The starting design was an antibody Fv modelled against a DUF669 domain-containing protein, where it sat across a patch made mostly of strands, with VH making nearly all the contacts. Nothing here was measured in an experiment: both the structures and the effects on binding are computed predictions.

Target sequence: MRVISQDGTMDVPYDYFSLSIASGKYEDVEVAFIYCHNLSSPNGTKLAKYSSREKALKVMELLRETYIGMPIVMQNVDVSEDVAKEFERLNKCGFVVRAENQPSKVDFINNAIFQFPADDEVEV

Starting design: VH: QVQLVQSGAEVKKPGSSVKVSCKASGGNSVPITTSWVRQAPGQGLEWMGRILTFAGRTNYAQKFQGRVTITADESTSTAYMELSSLRSEDTAVYYCASLFDFDKGNSDFLAIWGQGTMVTVSS VL: DIQMTQSPSSLSASVGDRVTITCRASQGISSYLAWYQQKPGKAPKLLIYDASKLQTGVPSRFSGSGSGTDFTFTISSLQPEDIATYYCQQYYSKPYTFGGGTKVEIK

In silico complex, binder last:
Amino acid sequence: MRVISQDGTMDVPYDYFSLSIASGKYEDVEVAFIYCHNLSSPNGTKLAKYSSREKALKVMELLRETYIGMPIVMQNVDVSEDVAKEFERLNKCGFVVRAENQPSKVDFINNAIFQFPADDEVEV
Amino acid sequence: QVQLVQSGAEVKKPGSSVKVSCKASGGNSVPITTSWVRQAPGQGLEWMGRILTFAGRTNYAQKFQGRVTITADESTSTAYMELSSLRSEDTAVYYCASLFDFDKGNSDFLAIWGQGTMVTVSS
Amino acid sequence: DIQMTQSPSSLSASVGDRVTITCRASQGISSYLAWYQQKPGKAPKLLIYDASKLQTGVPSRFSGSGSGTDFTFTISSLQPEDIATYYCQQYYSKPYTFGGGTKVEIK
């Protein structure tokens, strides 16, 4: 999964970085930052700014819900009706598609993108 | 290690304006506050004002109120100070200084300083 | 505005001497006071914050004490590289005023 900074200027591979929240209150103004870190950048780089720690925590939750690991697309693969129903019910782990006059195949989708939302788009 | 790098020296005519930049770079470079302090030749330090970067809240010393404007661009980690209606008495080195650490509480001391920008006002 | 009165305005001392600089606020500022060192032709550098706390990387020969209105900055053993002007500053209330400075020279 690729993670895009709030201003769109940073694009980082999620699996190679750790994310953290640094937050505080200064002169009655609260701010929270989300940083990414790796071995070559231990001090971190800012990905997003929010008006509260609660908003930053909510966004981290949304990020984790967007992480689907390695989604699988099954095109023209016959699965049992029970398996197909469970796959669609989960709605998170992969897809079963039917395309006329196309070969049967299984693909891995590795293009999930998470864009850090604007502060005013986050409800807590 | 975080650094503040200021724009180069300027020579200005009386009545004009100057805008000095202050860019934070290296380390964790998101300033909490950025202040501007000037020093006339052979004189002491004079606090001009500051900005609370993430809120855009500014405070100016009364002496400069109406002539100074402090701004910040968070996307470039750069603060600016603009001084208008320049006079020969405004000839000074202009410093930016920033606080970067929430762990210091609400103490707005000047932790990291830029190298200074000489502004000369002459005819 | 809070007036900061710094004493002396200048001093000369020998290498190894104990140097003391005082700063007095016109009203109580709790411990919201910093000490800066400015070497000739250079930007100021933070030495002490919150009256007595040593900034990271500052030699232990520098110290500060006091609260309320009366503050003291001390160099326990003056070194040649300590030739500078030293400033106090309050950050209790805006505007954050500086003392007049103390020029320290080697004699």
């Amino acid at each position: 999964m690729r993670v895009i900074s709030q201003d769109g200027t940073m694009d980082v591979p999620y699996d190679y970085f750790s994310l953290s929240i640094a937050s505080g209150k200064y002169e009655d103004v609260e701010v929270a930052f989300i940083y990414c870190h790796n071995l070559s950048s231990p001090n971190g780089t800012k990905l997003a700014k929010y008006s509260s720690r609660e908003k930053a925590l909510k966004v981290m939750e949304l990020l984790r819900e967007t992480y689907i690991g390695m989604p699988i697309v099954m095109q023209n693969v016959d699965v049992s009706e029970d398996v197909a129903k469970e796959f669609e019910r989960l709605n998170k782990c992969g897809f079963v598609v039917r395309a006329e006059n196309q070969p049967s195949k299984v693909d891995f989708i590795n293009n999930a993108i998470f864009q850090f939302p604007a502060d005013d788009e986050v409800e807590v | 290690q975080v650094q503040l790098v200021q724009s180069g020296a300027e020579v200005k005519k009386p009545g004009s304006s100057v805008k000095v930049s202050c860019k934070a770079s290296g380390g964790n470079s998101v300033p909490i506050t950025t202040s501007w302090v000037r020093q006339a030749p052979g004189q002491g330090l004079e606090w001009m004002g500051r900005i609370l970067t993430f809120a855009g809240r500014t405070n100016y010393a009364q002496k400069f109120q109406g002539r100074v404007t402090i701004t910040a661009d968070e996307s470039t980690s750069t603060a600016y100070m603009e001084l208008s209606s320049l006079r020969s008495e405004d000839t000074a080195v202009y410093y930016c200084a920033s606080l970067f650490d929430f762990d210091k509480g609400n103490s707005d001391f000047l932790a990291i300083w830029g190298q200074g920008t000489m502004v000369t006002v002459s005819s | 505005d809070i007036q900061m009165t710094q004493s002396p305005s200048s001093l000369s001392a020998s290498v190894g001497d104990r140097v003391t600089i005082t700063c007095r606020a016109s009203q109580g500022i709790s411990s919201y006071l910093a000490w800066y060192q400015q070497k000739p032709g250079k930007a100021p550098k933070l030495l002490i914050y919150d009256a007595s706390k040593l900034q990271t990387g500052v030699p232990s020969r520098f110290s500060g004490s006091g609260s309320g209105t009366d503050f003291t900055f001390t160099i326990s053993s003056l070194q040649p590289e300590d030739i500078a002007t030293y400033y106090c500053q309050q950050y209790y209330s805006k505007p954050y005023t500086f003392g007049g400075g103390t020029k320290v020279e080697i004699k």

Numbering runs sequentially along each chain, not by an antibody scheme. Target Tyr26 was surrounded by VH Ile32, Thr33, Leu52, Leu99 and Asp108, while next door, target Glu27 formed salt bridges with VH Arg50 and VL Lys94. VH Val30, Phe54 and Phe102 between them covered a hydrophobic stretch made of target Val29, Val31 and Phe33. From the framework, VH Glu74 paired with target Lys49.

## Mutant 1: VH 105, 106 and 108

Swapping VH Gly105 to Tyr, Asn106 to Leu and Asp108 to Leu made the design less likely to bind, by the model. Asp108 had rested against target Tyr26 and made a backbone hydrogen bond to it, while the other two only grazed the target. The mutant could not be placed reliably, so crowding by the bulkier loop is only a guess.

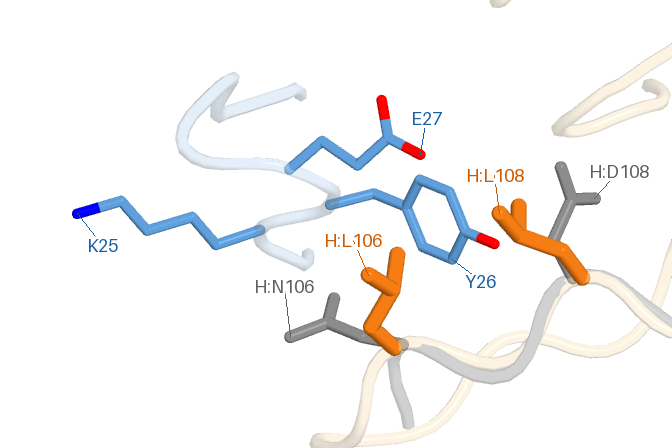
VH Asn106 to Leu and Asp108 to Leu, laid onto the earlier pose near target Lys25, Tyr26 and Glu27, with old side chains gray, new ones orange and target residues blue. In every panel, a dashed line is a polar contact in that particular model; the discussion ignores those that don't recur across predictions.

## Mutant 2: VH 52

VH Leu52 to Ile left the predicted chance of binding about the same. The isomer still lay against target Tyr26 but traded target Val29 for Glu27. VH Arg57 gained a salt bridge to target Asp28 and VH Asp108 a hydrogen bond to target Tyr26, with no net benefit. The starting design remained the running best.

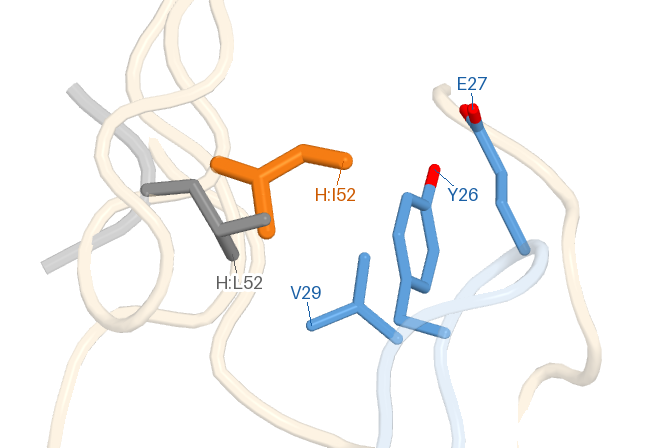
VH Leu52 to Ile beside target Tyr26, Glu27 and Val29.

## Mutant 3: VH 26, 28, 52 and 102

With VH Gly26 to Tyr, Asn28 to Ile, Leu52 to Ile and Phe102 to Ser, the model judged binding far more likely. Where Asn28 had only brushed target Tyr35, Ile28 settled against target Tyr35 and His37, whose rings suit a nonpolar partner. The new VH Tyr26 made only light contact, and Ile52 kept the leucine's partners. Ser102 exchanged the phenylalanine's packing for a main-chain hydrogen bond with target Lys25.

Elsewhere, VH Ser29 gained a backbone hydrogen bond to target Tyr35, and VH Asp108 lost both its bond to target Tyr26 and its closeness to the like-charged Glu27. A better-seated CDR-H1 is a plausible explanation, though this mutant could not apportion the credit. All four swaps went into the new running best.

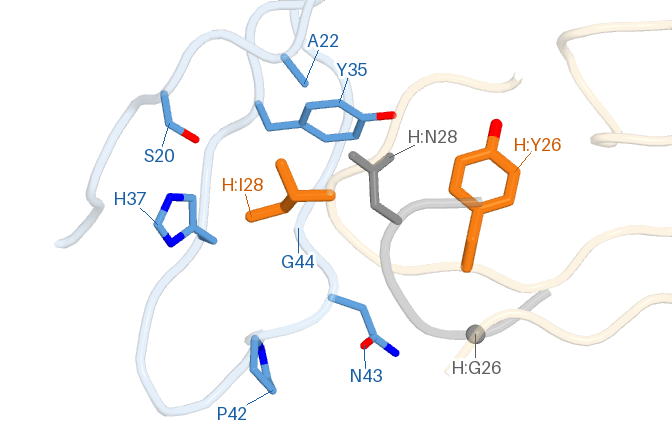
VH Asn28 to Ile and Gly26 to Tyr near target Tyr35, His37 and Asn43, with the old binder laid onto the new pose.

## Mutant 4: VH 29, 50, 54 and 102

VH Ser29 to Leu, Arg50 to Leu, Phe54 to Val and Ser102 to Asn lowered the modelled likelihood of binding. Leu50 could not replace arginine's salt bridge to target Glu27, and the small Val54 retained only target Val31. The backbone hydrogen bonds to target Tyr35 and Lys25 also disappeared, so any of the four swaps could have contributed.

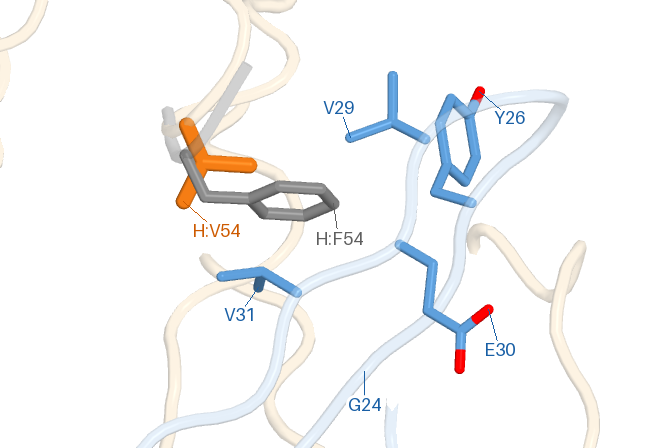
VH Phe54 to Val with target Tyr26, Val29, Glu30 and Val31.

## Mutant 5: VH 54

On its own, VH Phe54 to Trp made binding far less likely in the model. Phenylalanine had fitted against target Val29, Glu30 and Val31, with a backbone hydrogen bond to Lys49. No dependable pose emerged for tryptophan, whose double ring may have been too large for the space.

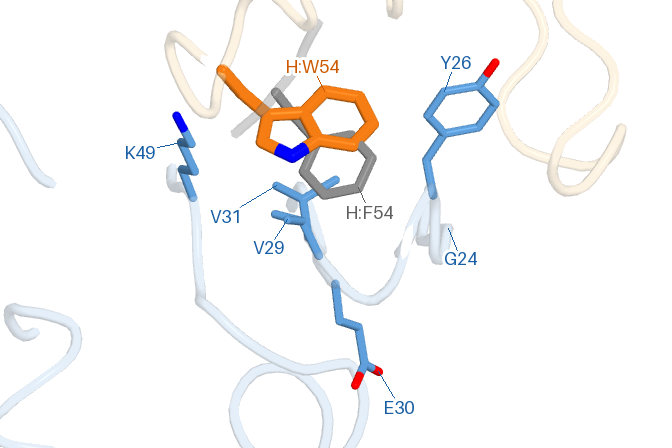
VH Phe54 to Trp among target Val29, Glu30, Val31 and Lys49.

## Mutant 6: VH 29, 31 and 102

The mutant carrying VH Ser29 to Glu, Pro31 to Gln and Ser102 to Phe was more likely to bind, by the model. The restored Phe102 lay along the target strand from Ser23 to Tyr26, replacing serine's backbone bond with broad packing. Glu29 kept the backbone hydrogen bond to target Tyr35, and Gln31 had no lasting contact. The ring is the most visible explanation, but it was not tested alone. This became the running best.

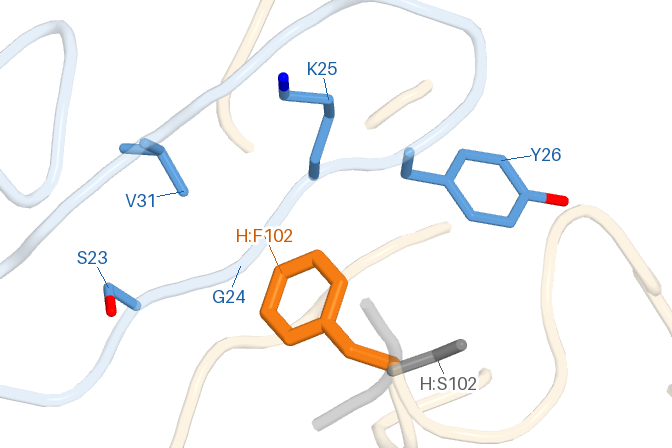
VH Ser102 to Phe alongside target Ser23, Gly24, Lys25 and Tyr26.

## Mutant 7: VH 54, 99 and 106, VL 94

Combining VH Phe54 to Gln, Leu99 to Val and Asn106 to Val with VL Lys94 to Arg made predicted binding far less likely. With no trustworthy pose, only the old contacts offered clues. Glutamine removed a ring from target Tyr26, Val29, Val31 and Phe33, and valine lacked the amide with which VH Asn106 had bonded to the backbone of target Glu27. Either loss may have mattered.

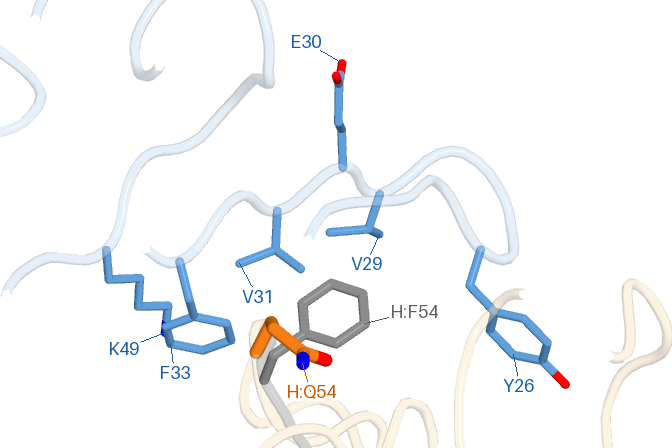
VH Phe54 to Gln, laid onto the earlier pose near target Tyr26, Val29, Val31 and Phe33.

## Mutant 8: VH 57

After VH Arg57 to Met, the model found binding about as likely as before. Arginine's hydrogen bond to the backbone of target Glu27 gave way to a faint contact with target Val29, suggesting that the bond contributed little. The swap was not kept.

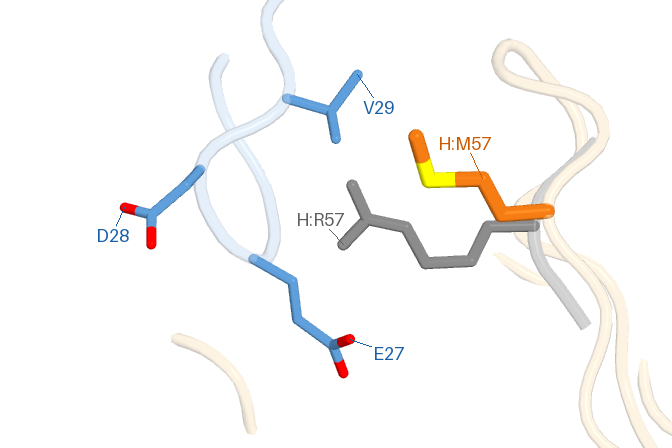
VH Arg57 to Met next to target Glu27, Asp28 and Val29.

## Mutant 9: VH 26 and 28, VL 92

VH Tyr26 to Gly and Ile28 to Thr, together with VL Tyr92 to Asn, gave a design predicted to be less likely to bind. In the running best, VH Tyr26 hydrogen-bonded to target Lys46, and glycine lost that link. The more polar Thr28 met target Asn43 instead of Tyr35 and His37. VL position 92 had no stable contact either way, which points toward the VH swaps as the cause.

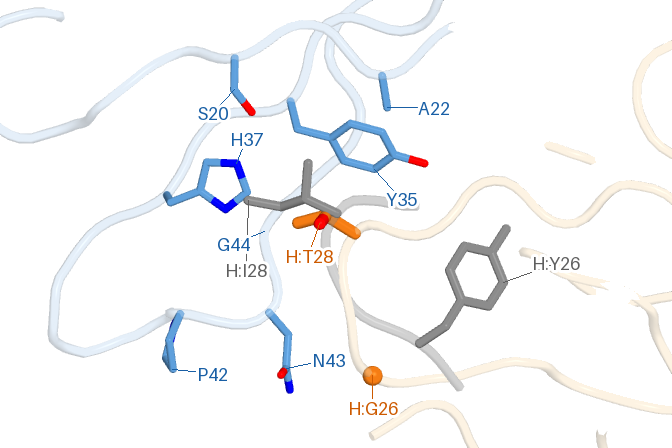
VH Ile28 to Thr and Tyr26 to Gly near target Tyr35, His37 and Asn43.

## Mutant 10: VH 27, 54, 57 and 99

With VH Gly27 to Leu, Phe54 to Tyr, Arg57 to Met and Leu99 to Ile, binding was less likely, by the model. Tyr54 added hydrogen bonds to the target backbone at Tyr26 and Val29. However, Ile99 lost touch with target Tyr26, VH Tyr26 shifted from target Lys46 to Asn43, and VH Ile28 came off target Tyr35. The mixed changes left each swap's effect unresolved.

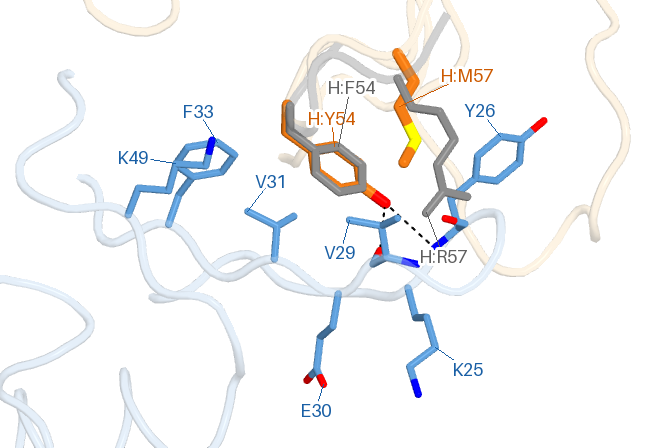
VH Phe54 to Tyr and Arg57 to Met with target Tyr26, Val29, Val31 and Phe33.

## Mutant 11: VH 27, 30 and 32

Changing VH Gly27 to Ile, Val30 to Ile and Ile32 to Leu left the design far less likely to bind, according to the model. Positions 30 and 32 kept their partners, but VH Ile28 left target Tyr35 and His37, and VH Tyr26 lost its bond to target Lys46. Both leaned on target Asn43 instead, suggesting that the swaps had reseated the loop.

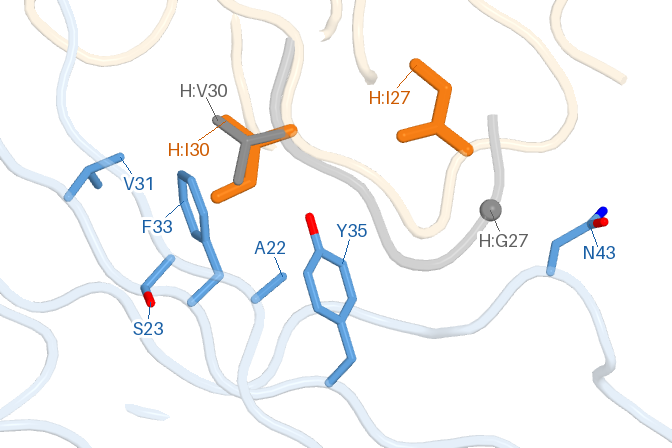
VH Val30 to Ile and Gly27 to Ile near target Ala22, Phe33, Tyr35 and Asn43.

## Mutant 12: VH 27

VH Gly27 to Ser alone reduced the predicted chance of binding. Both residues merely skimmed target Tyr35 and Asn43, yet the neighbours suffered: VH Tyr26 lost target Lys46, VH Ile28 lost target His37, and VH Glu29 lost its backbone bond to target Tyr35. Glycine probably allowed a loop shape that side chains disfavor, which would also fit mutants 10 and 11.

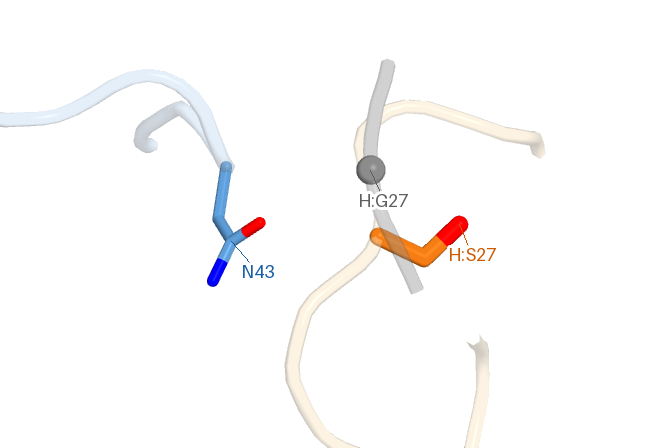
VH Gly27 to Ser beside target Asn43.

## Mutant 13: VH 54

Tried by itself, VH Phe54 to Tyr made the design more likely to bind, by the model. The ring stayed on target Val29, Val31 and Phe33, while the added hydroxyl reached the backbone of target Tyr26 and Val29. Satisfying a polar group while keeping the hydrophobic cover plausibly explains the gain, and suggests that the other swaps had held mutant 10 back. Tyr54 joined the running best.

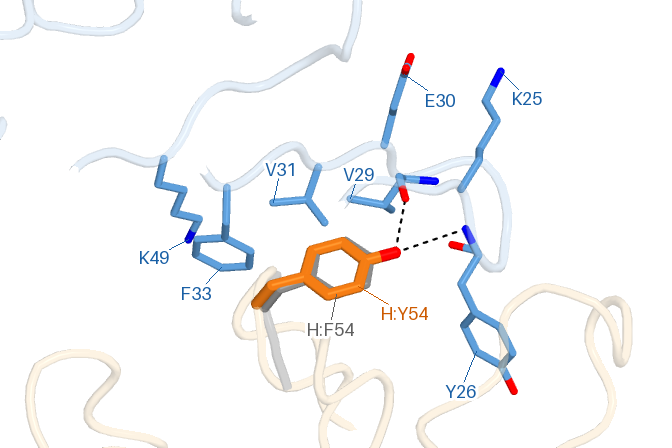
VH Phe54 to Tyr among target Tyr26, Val29, Val31, Phe33 and Lys49.

## Mutant 14: VH 26, 54, 99 and 102

VH Tyr26 to Thr, Tyr54 to Leu, Leu99 to Ile and Phe102 to Pro made modelled binding far less likely. The swaps removed aromatic side chains from target Lys46, the hydrophobic stretch and the Ser23 to Tyr26 strand all at once. That was probably too much lost surface, although the pose was too uncertain to show new contacts.

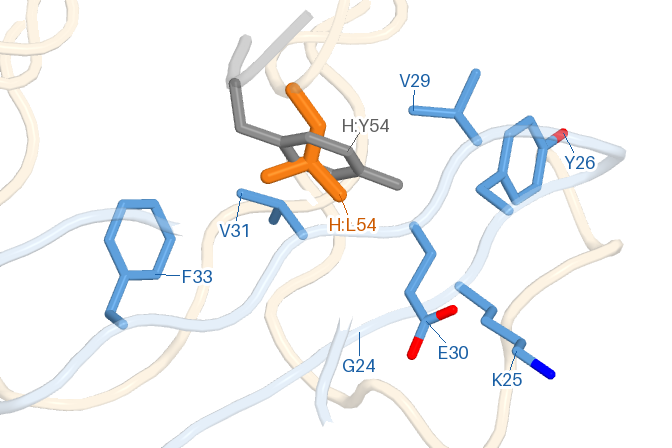
VH Tyr54 to Leu with target Tyr26, Val29, Val31 and Phe33.

## Mutant 15: VH 28

Reverting VH Ile28 to Asn left the design less likely to bind in the model. Asparagine held on to target Tyr35 but not His37, and the bond from VH Tyr26 to target Lys46 went too. This single swap supported the idea that Ile28 had contributed to mutant 3.

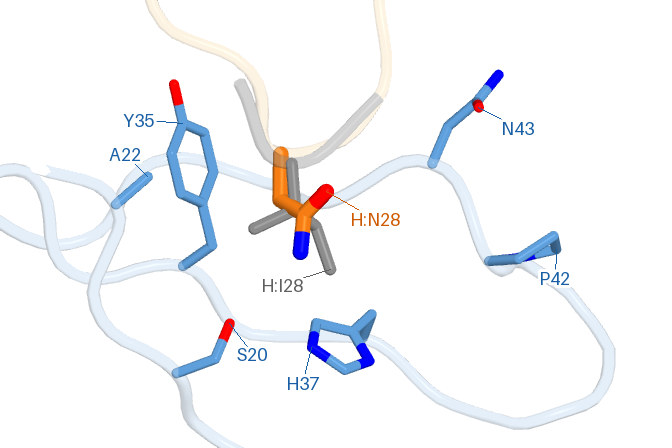
VH Ile28 to Asn near target Tyr35, His37 and Asn43.

## Mutant 16: VH 28, 54 and 102

For VH Ile28 to Tyr, Tyr54 to Asp and Phe102 to Ile, the model rated binding far less likely and settled on no clear pose. All three original residues had been packed against the target. A short, charged aspartate seems a poor match for target Val29, Val31 and Phe33, but its effect was not separated from the others.

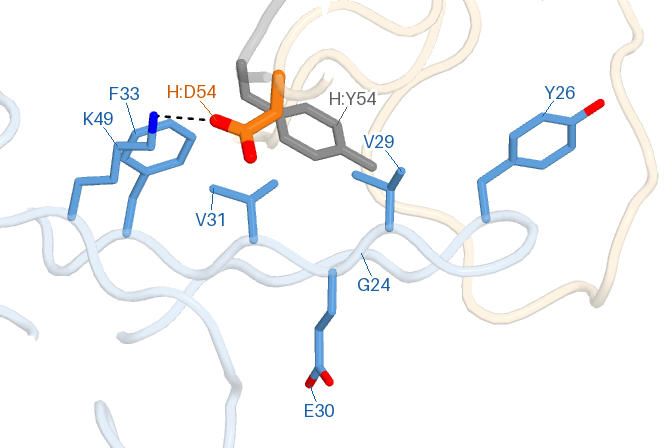
VH Tyr54 to Asp with target Val29, Val31, Phe33 and Lys49.

## The overall best and what the target wants

Mutant 13 was the overall best, far more likely to bind than the start by the model, with a moderately confident predicted interface. It carried VH Gly26 to Tyr, Asn28 to Ile, Ser29 to Glu, Pro31 to Gln, Leu52 to Ile and Phe54 to Tyr, with VL unchanged.

Final design: VH: QVQLVQSGAEVKKPGSSVKVSCKASYGIEVQITTSWVRQAPGQGLEWMGRIITYAGRTNYAQKFQGRVTITADESTSTAYMELSSLRSEDTAVYYCASLFDFDKGNSDFLAIWGQGTMVTVSS VL: DIQMTQSPSSLSASVGDRVTITCRASQGISSYLAWYQQKPGKAPKLLIYDASKLQTGVPSRFSGSGSGTDFTFTISSLQPEDIATYYCQQYYSKPYTFGGGTKVEIK

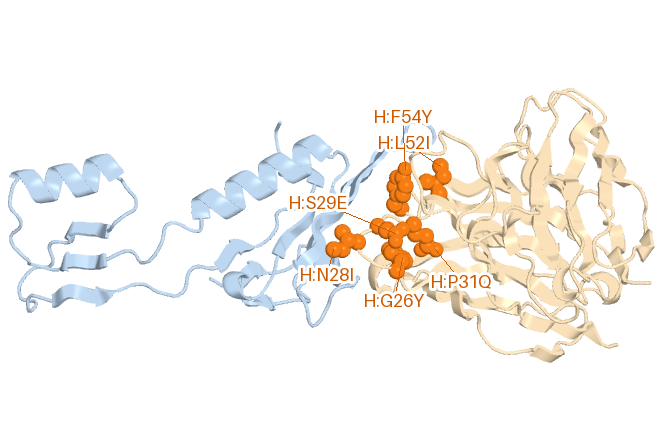
The whole final complex, with the target pale blue, the binder pale orange and side chains that differ from the start as orange spheres.

The predictions favor a binder that covers the target's strands with well-sized nonpolar or aromatic side chains and hydrogen-bonds to their backbone. Single swaps support tyrosine at VH 54 over target Val29, Val31 and Phe33, isoleucine at VH 28 against target Tyr35 and His37, and glycine at VH 27. Less directly, combined swaps favor VH Phe102 along target Ser23 to Tyr26, VH Tyr26 at target Lys46, and a positive charge at VH 50 facing target Glu27. VH 52 tolerated leucine or isoleucine, and VH 57 arginine or methionine.

The predictions argue against tryptophan at VH 54, and probably against nonaromatic residues there, though those were only tried in combination. They also disfavor small polar residues at VH 28 and added side chains at VH 27, where even serine disturbed the neighbouring contacts.